The target is a DUF2283 domain-containing protein from the Parcubacteria group.

Target sequence: MKRKFLKISYEPEADVLRIEMRRGKLYDTIELGNFIIHLDKNLKPLYMEILKAKDFLLKTNQSVLRQIKEPVAVL

Starting minibinder sequence: MRERLREIIEKYAGELGEEFAEINLELLDEAAKYIDPEDVGILIIAPYKGLLSKFKFGVDKEVLERFIEELEREIERAESQ

In silico complex, binder last:
């Protein structure tokens, strides 16, 4: 099993879900619809941002959507 | 490996929903144009692993965990080649 640093946070003002997979130096960014993927020089993912996060959660995980509508803290 | 990831996502469409499958198949197909398939697999599961670590889940927890585990096994198989 690969060990990866994984951190998730939600930005309410922008409605963005951010997932950090690895630490490293940013070299490239690709936009794939509502997914923004940040890559190192070897095209390995560092972190991703999911725009319109409430819509993403409505379609993939409604129980989490209810929990983020009134966030107490940033994740 | 891309086709195996597709098969797994499609397998879970009934339990996790057609919209779940559509979103993840779009990510698979588009990201695979730029990123090695094993890393695309990591991108697909990372949001759900993160959500499971931070939020309470109901009955869908076990299904989502199976989805994650199945993709992880396929990623590990590809990396060992």
């Amino acid at each position: 099993m690969k060990r990866k640093f994984l951190k998730i946070s939600y930005e309410p003002e922008a409605d963005v879900l951010r997932i950090e997979m690895r630490r490293g130096k940013l070299y490239d960014t690709i936009e794939l619809g509502n997914f923004i993927i940040h890559l190192d020089k070897n095209l390995k993912p560092l972190y991703m941002e999911i725009l319109k996060a409430k819509d993403f959660l409505l379609k993939t995980n409604q129980s989490v959507l209810r929990q983020i509508k009134e966030p107490v803290a940033v994740l | 490996m891309r086709e195996r990831l597709r098969e797994i996502i499609e397998k879970y469409a009934g339990e996790l929903g057609e919209e779940f499958a559509e979103i993840n198949l779009e990510l698979l197909d588009e990201a695979a144009k730029y990123i090695d398939p094993e890393d695309v697999g990591i991108l697909i599961i990372a949001p759900y692993k993160g959500l499971l670590s931070k939020f309470k889940f109901g009955v869908d927890k076990e299904v989502l965990e199976r989805f994650i585990e199945e993709l992880e096994r396929e990623i590990e198989r590809a990396e060992s080649q």

All structures and binding outcomes here are computed predictions, not experimental measurements.

## Step 1: P47->K

The P47->K variant is predicted to be less able to bind than the starting design, which remains the working design. In binder helix 3, proline sits against the target's I19, M48, I50 and F56. Lysine meets target F35 and I50, and the binder shifts, losing helix 2 contacts with target F35, K59 and T60. A long, charged side chain probably suits this nonpolar patch poorly.

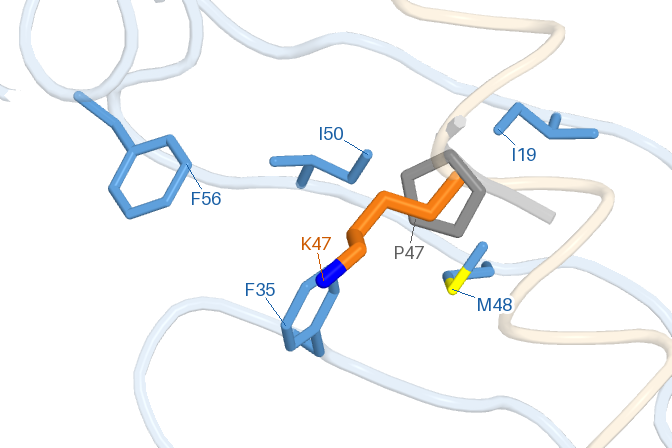
P47->K, with the old side chain in gray, the new one in orange, and target I19, F35, M48, I50 and F56 in blue. Only one of the repeated predictions is pictured each time, with dashes for its possible hydrogen bonds; some don't hold up in repeat predictions, and the text doesn't count them.

## Step 2: L43->A

With L43->A, the binder is modelled to bind far less tightly than the working design. Leucine, in helix 3, nestles among target M21, I37, P45 and M48, whereas alanine only grazes M21 and M48. The shorter side chain likely leaves a hydrophobic hollow unfilled, and leucine stays.

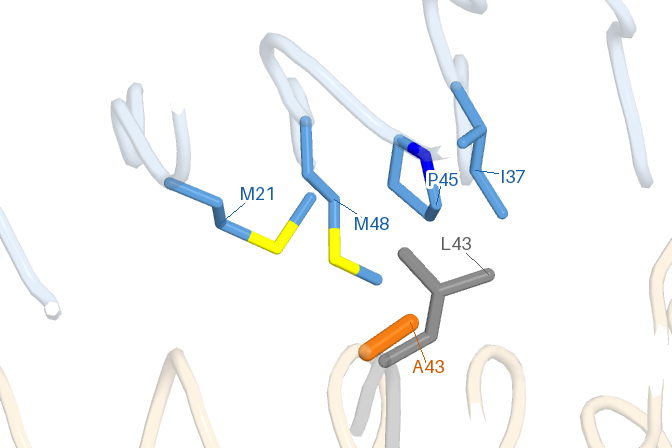
L43->A beside target M21, I37, P45 and M48.

## Step 3: P47->W

Carrying P47->W, the binder is impaired in predicted binding, and the substitution is dropped. Tryptophan keeps target M48, I50 and F56 and trades I19 for F35. The binder moves, gaining contacts elsewhere but separating its I23 from target F35 and its Y48 from target F56. Since both lysine and tryptophan displace the binder, bulk may be the shared difficulty.

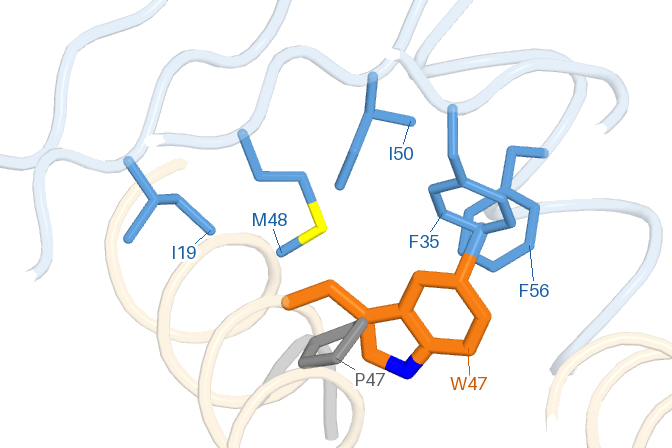
P47->W among target I19, F35, M48, I50 and F56.

## Step 4: Y34->K

Y34->K is expected to leave the binder better able to bind, and it enters the working design. Both tyrosine and lysine at this helix 2 position rest against target I30, so the contacts do not explain the gain. In general, lysine can lay its carbon chain on a nonpolar neighbour while keeping its charge in water.

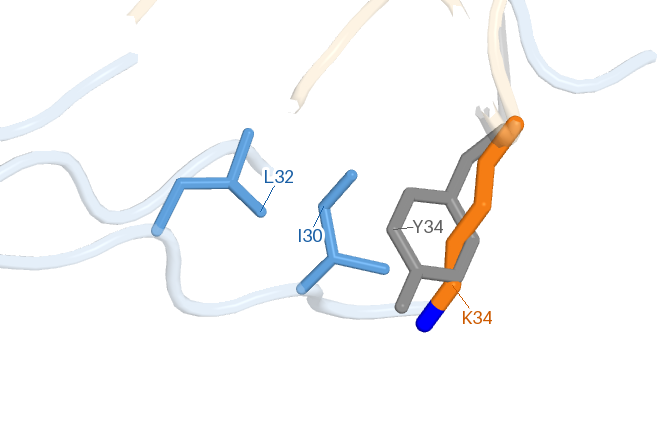
Y34->K near target I30 and L32.

## Step 5: E76->V

The E76->V variant is computed to bind about as tightly as the working design and is not kept. Neither glutamate nor valine at this helix 4 position makes a lasting contact with the target, which may be why removing the charge matters little.

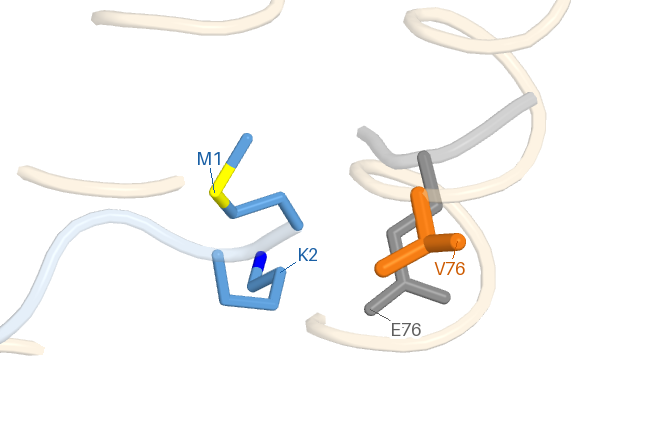
E76->V, shown with target M1 and K2.

## Step 6: Y48->R, K49->R and E76->Q

Carrying Y48->R, K49->R and E76->Q, the binder is severely impaired in predicted binding, and the set is discarded. The variant cannot be placed reliably on the target, so its contacts are unknown. Beforehand, binder Y48 in helix 3 lies against target F56, while binder K49 and E76 have no steady partner. Swapping that aromatic ring for a charge is a plausible cause, but it is not tested alone.

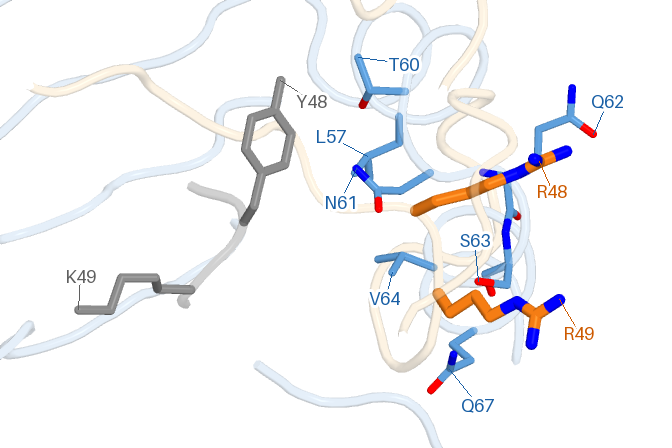
Y48->R and K49->R, with the variant laid onto the earlier design's pose, near target L57, T60, N61 and V64.

## Step 7: F20->S, I35->M and E79->L

Together, F20->S, I35->M and E79->L are predicted to leave the binder about as able to bind, and none is kept. In helix 2, serine replaces phenylalanine's nonpolar contact with target T60 by a hydrogen bond. In the following loop, methionine holds target L39 but gives up I30 and I37, while binder position 79 stays out of the interface. The binder shifts, and losses may be offset by new contacts such as its A46 with target I19.

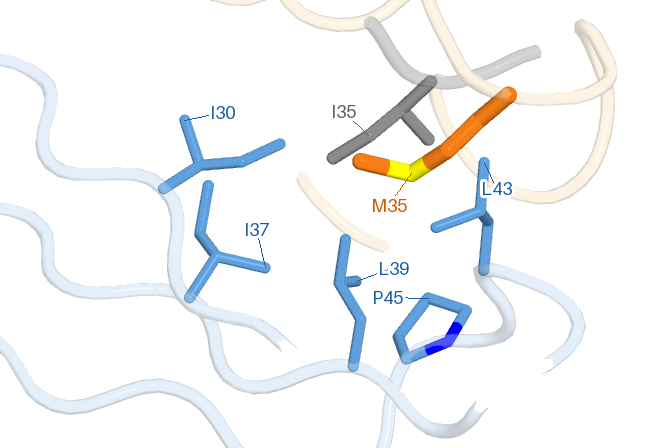
I35->M near target I30, I37, L39, L43 and P45.

## Step 8: P47->G, L51->Q and F55->I

The variant with P47->G, L51->Q and F55->I is modelled to bind far less tightly and is set aside. Glycine only skims the patch that proline covers. Glutamine, also in helix 3, retains target L57 but loses I8 and V64. As the binder shifts, its loop residue 55 moves from target V64, Q67, I68 and L75 to Y10, A53 and L57. Lost hydrophobic surface and a more flexible helix could both contribute, though no single substitution can be blamed.

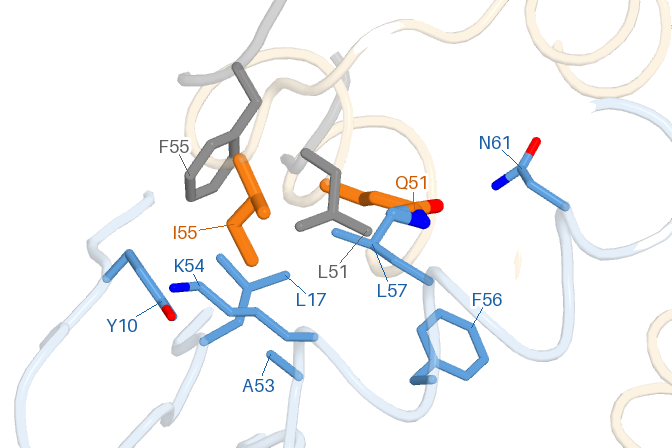
F55->I and L51->Q, with the old binder laid onto the new pose, near target Y10, L17, A53, F56 and L57.

## Step 9: E19->Q, E30->M and I45->F

With E19->Q, E30->M and I45->F, computed binding is weaker, so the working design stands. In helix 2, glutamine only brushes target K59, which glutamate leans on, while methionine adds target I30 to the existing L32 contact. Phenylalanine in helix 3 scarcely reaches target L6. The binder shifts, and its F20, I35 and A46 part from target T60, I30 and M21 respectively, which may outweigh the added contacts.

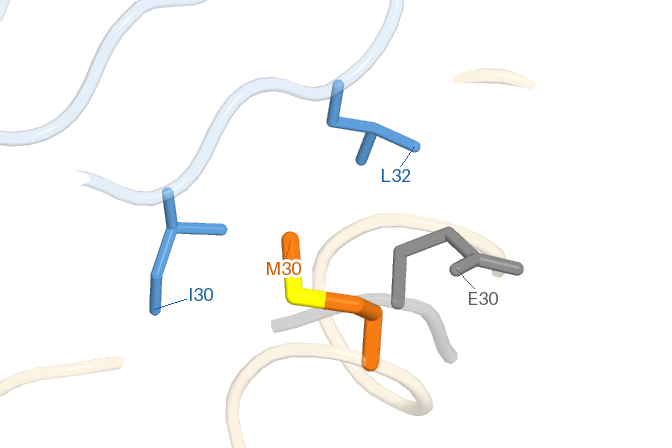
E30->M beside target I30 and L32.

## Step 10: L43->D

L43->D is expected to leave the binder much less able to bind, and leucine is retained. No dependable arrangement of the complex emerges. Aspartate would bring a charge among target M21, I37, P45 and M48, where shedding its water should be costly. Taken with the alanine result, this suggests a need for a sizeable hydrophobic side chain.

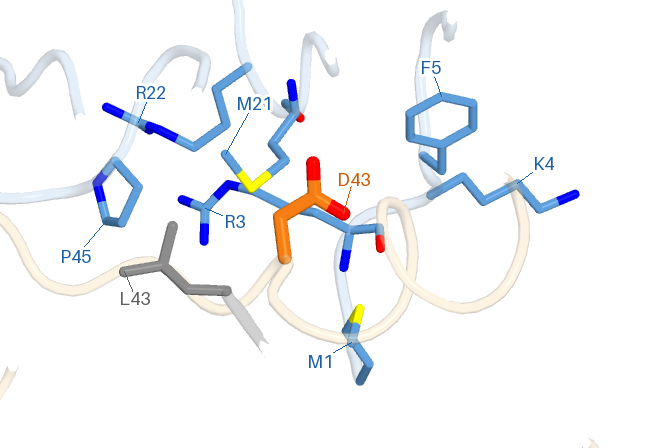
L43->D, with the variant laid onto the earlier design's pose, near target R3, F5, M21, R22 and P45.

## Step 11: E19->F

The E19->F variant is predicted to bind about as tightly as the working design and is not adopted. Phenylalanine keeps target K59 and also reaches F56. However, binder I23 loses target K59 and binder P47 loses target F56, so the ring seems to redistribute contact more than add to it.

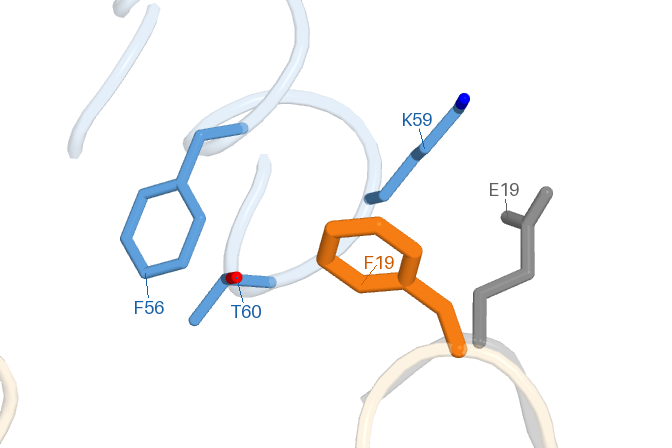
E19->F beside target F56, K59 and T60.

## Step 12: A46->M

Carrying A46->M, the binder is essentially unchanged in modelled binding, and alanine stays. From helix 3, methionine maintains the contact with target M21 and extends to I19, while the neighbouring binder P47 loses target F56. There appears to be room for a longer side chain, without a net benefit.

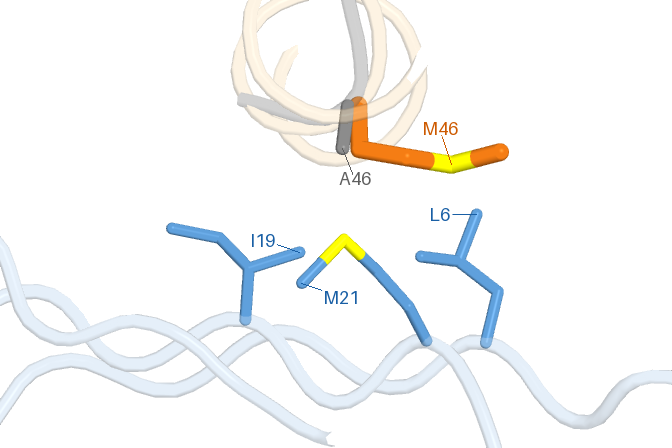
A46->M near target L6, I19 and M21.

## Step 13: E19->P

E19->P is computed to leave the binder about as able to bind, and it is not carried forward. Proline rests against target K59 as glutamate does, suggesting that the negative charge is dispensable. The position is early in helix 2, where proline tends to be less disruptive than in mid-helix.

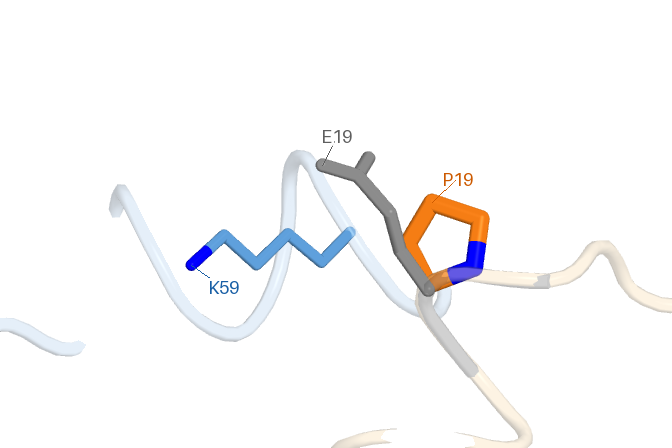
E19->P beside target K59.

## Step 14: P47->A

The P47->A variant is predicted to bind more tightly and becomes the working design. Alanine keeps target F56 but lets go of I19, M48 and I50. The binder resettles: its L51 leaves target I8 and gains L17 and F56, and its I42 meets target R3. Given the lysine and tryptophan results, a small side chain may let helix 3 seat better. Alanine also favors a helix more than proline or glycine does, although glycine appears only alongside other substitutions.

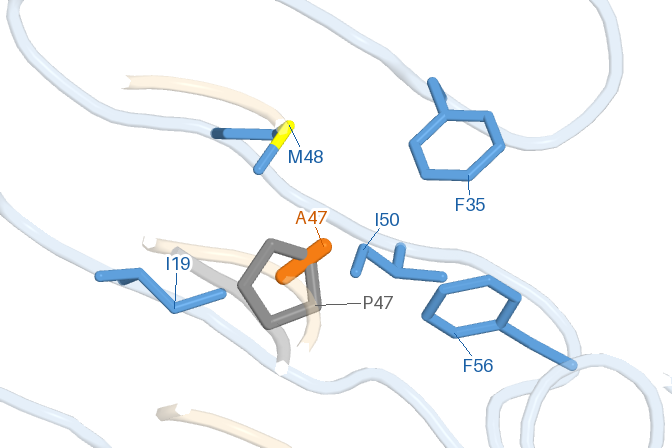
P47->A among target I19, F35, M48, I50 and F56.

## Step 15: E19->G, K49->V and S53->E

Carrying E19->G, K49->V and S53->E, the binder is improved in predicted binding, and all three join the working design. Glycine gives up glutamate's side-chain contacts with target K59 and Q62 but makes a backbone hydrogen bond to Q62. Nearby, binder L16 gains a hydrogen bond with that same residue, backbone to backbone.

In helix 3, valine lies against target R3 and L6, replacing lysine's contact with target F5 and hydrogen bond to the R3 backbone. Binder residue 53 touches target I8 before and after. Closer backbone pairing or the new nonpolar contact could explain the gain, but their shares cannot be separated.

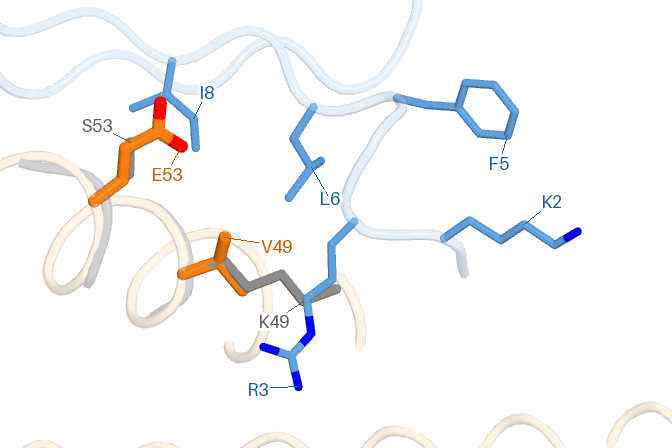
K49->V and S53->E near target K2, R3, F5, L6 and I8.

## Step 16: E15->D, L16->I and D39->I

E15->D, L16->I and D39->I are expected to leave the binder far less able to bind, and they are discarded. The variant has no reliable placement on the target. In the working design, binder D39 in helix 3 forms a salt bridge with target K44, which isoleucine cannot make. In helix 1, binder L16 pairs with the backbone of target Q62 and S63, and binder E15 lightly touches target S63 and R66. Losing the salt bridge or disturbing that pairing could be responsible.

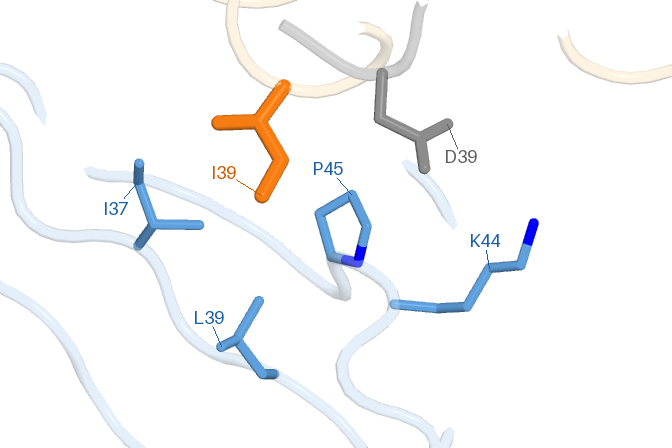
D39->I near target I37, L39, K44 and P45.

## Step 17: I23->V, Y48->F and L51->M

The variant with I23->V, Y48->F and L51->M is modelled to bind about as tightly as the working design and is not kept. Valine in helix 2 preserves contact with target F35, F56 and K59 and adds T60. Phenylalanine stays against target F56 and T60 without tyrosine's hydrogen bond to T60. Methionine holds target F56 and L57 but loses L17. This surface seems to tolerate exchanges that preserve hydrophobic character.

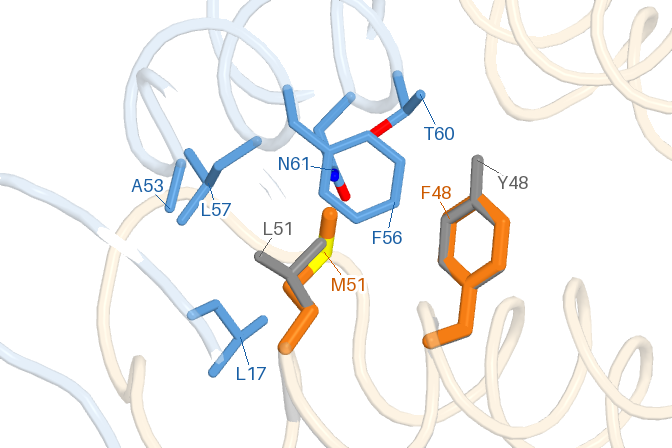
L51->M and Y48->F near target L17, F56, L57 and T60.

## Step 18: F57->Y

With F57->Y, predicted binding is about unchanged, and phenylalanine stays. Either ring at this binder loop position makes only glancing contact with target L57, so the added hydroxyl probably has little to act on.

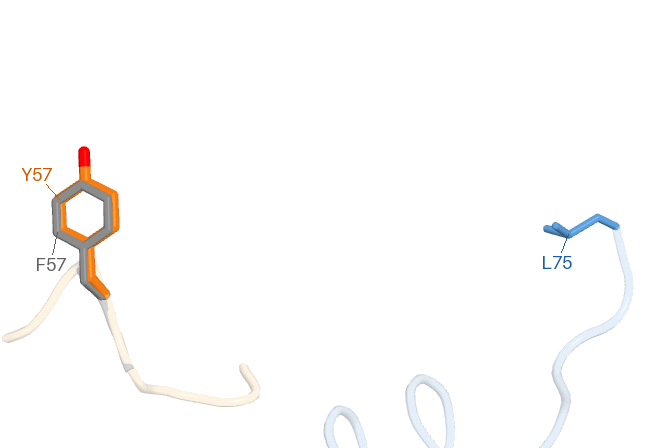
F57->Y, shown with target L75.

## The resulting design

The best design is the one from step 15, carrying E19->G, Y34->K, P47->A, K49->V and S53->E. It is predicted to bind far better than the starting design, and its interface is modelled with confidence.

Final sequence: MRERLREIIEKYAGELGEGFAEINLELLDEAAKKIDPEDVGILIIAAYVGLLEKFKFGVDKEVLERFIEELEREIERAESQ

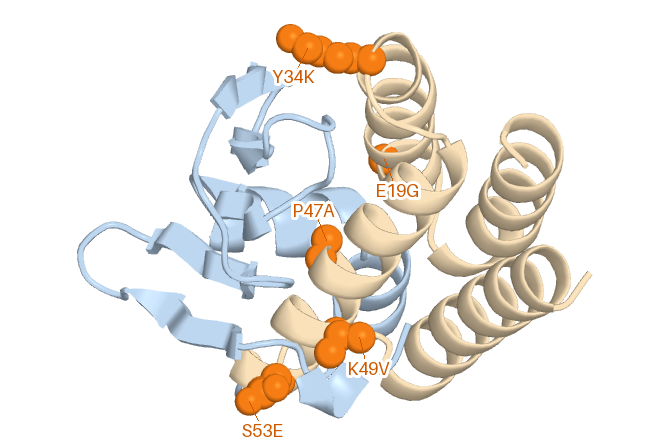
The whole final complex, with the target in pale blue, the binder in pale orange and the side chains that differ from the start as orange spheres.

## What this target wants from a binder

The predictions favor a hydrophobic face on binder helix 3, with side chains sized to fit. Binder position 43 does best with leucine, set among target M21, I37, P45 and M48. Position 47 does best with a small, helix-forming alanine beside target F56. An aromatic ring at binder 48 and leucine or methionine at 51 cover target F56, L57 and T60, while a branched nonpolar residue at binder 23 reaches target F35 and F56 from helix 2.

Around this core, the favored model has polar contacts. Binder D39, K34 and E72 form salt bridges with target K44, D28 and R3 respectively, and the binder backbone at L16 and G19 hydrogen-bonds to the target around Q62. Binder G19, V49 and E53 are favored as a set.

The predictions argue against shrinking or charging binder position 43 and against long or bulky residues at 47. They also disfavor combinations that put arginine at 48, remove the acid at 39, or strip nonpolar surface from 47, 51 and 55. Extra bulk at 19 or 46 brings no predicted gain, nor do the single substitutions at 57 and 76, which hardly engage the target.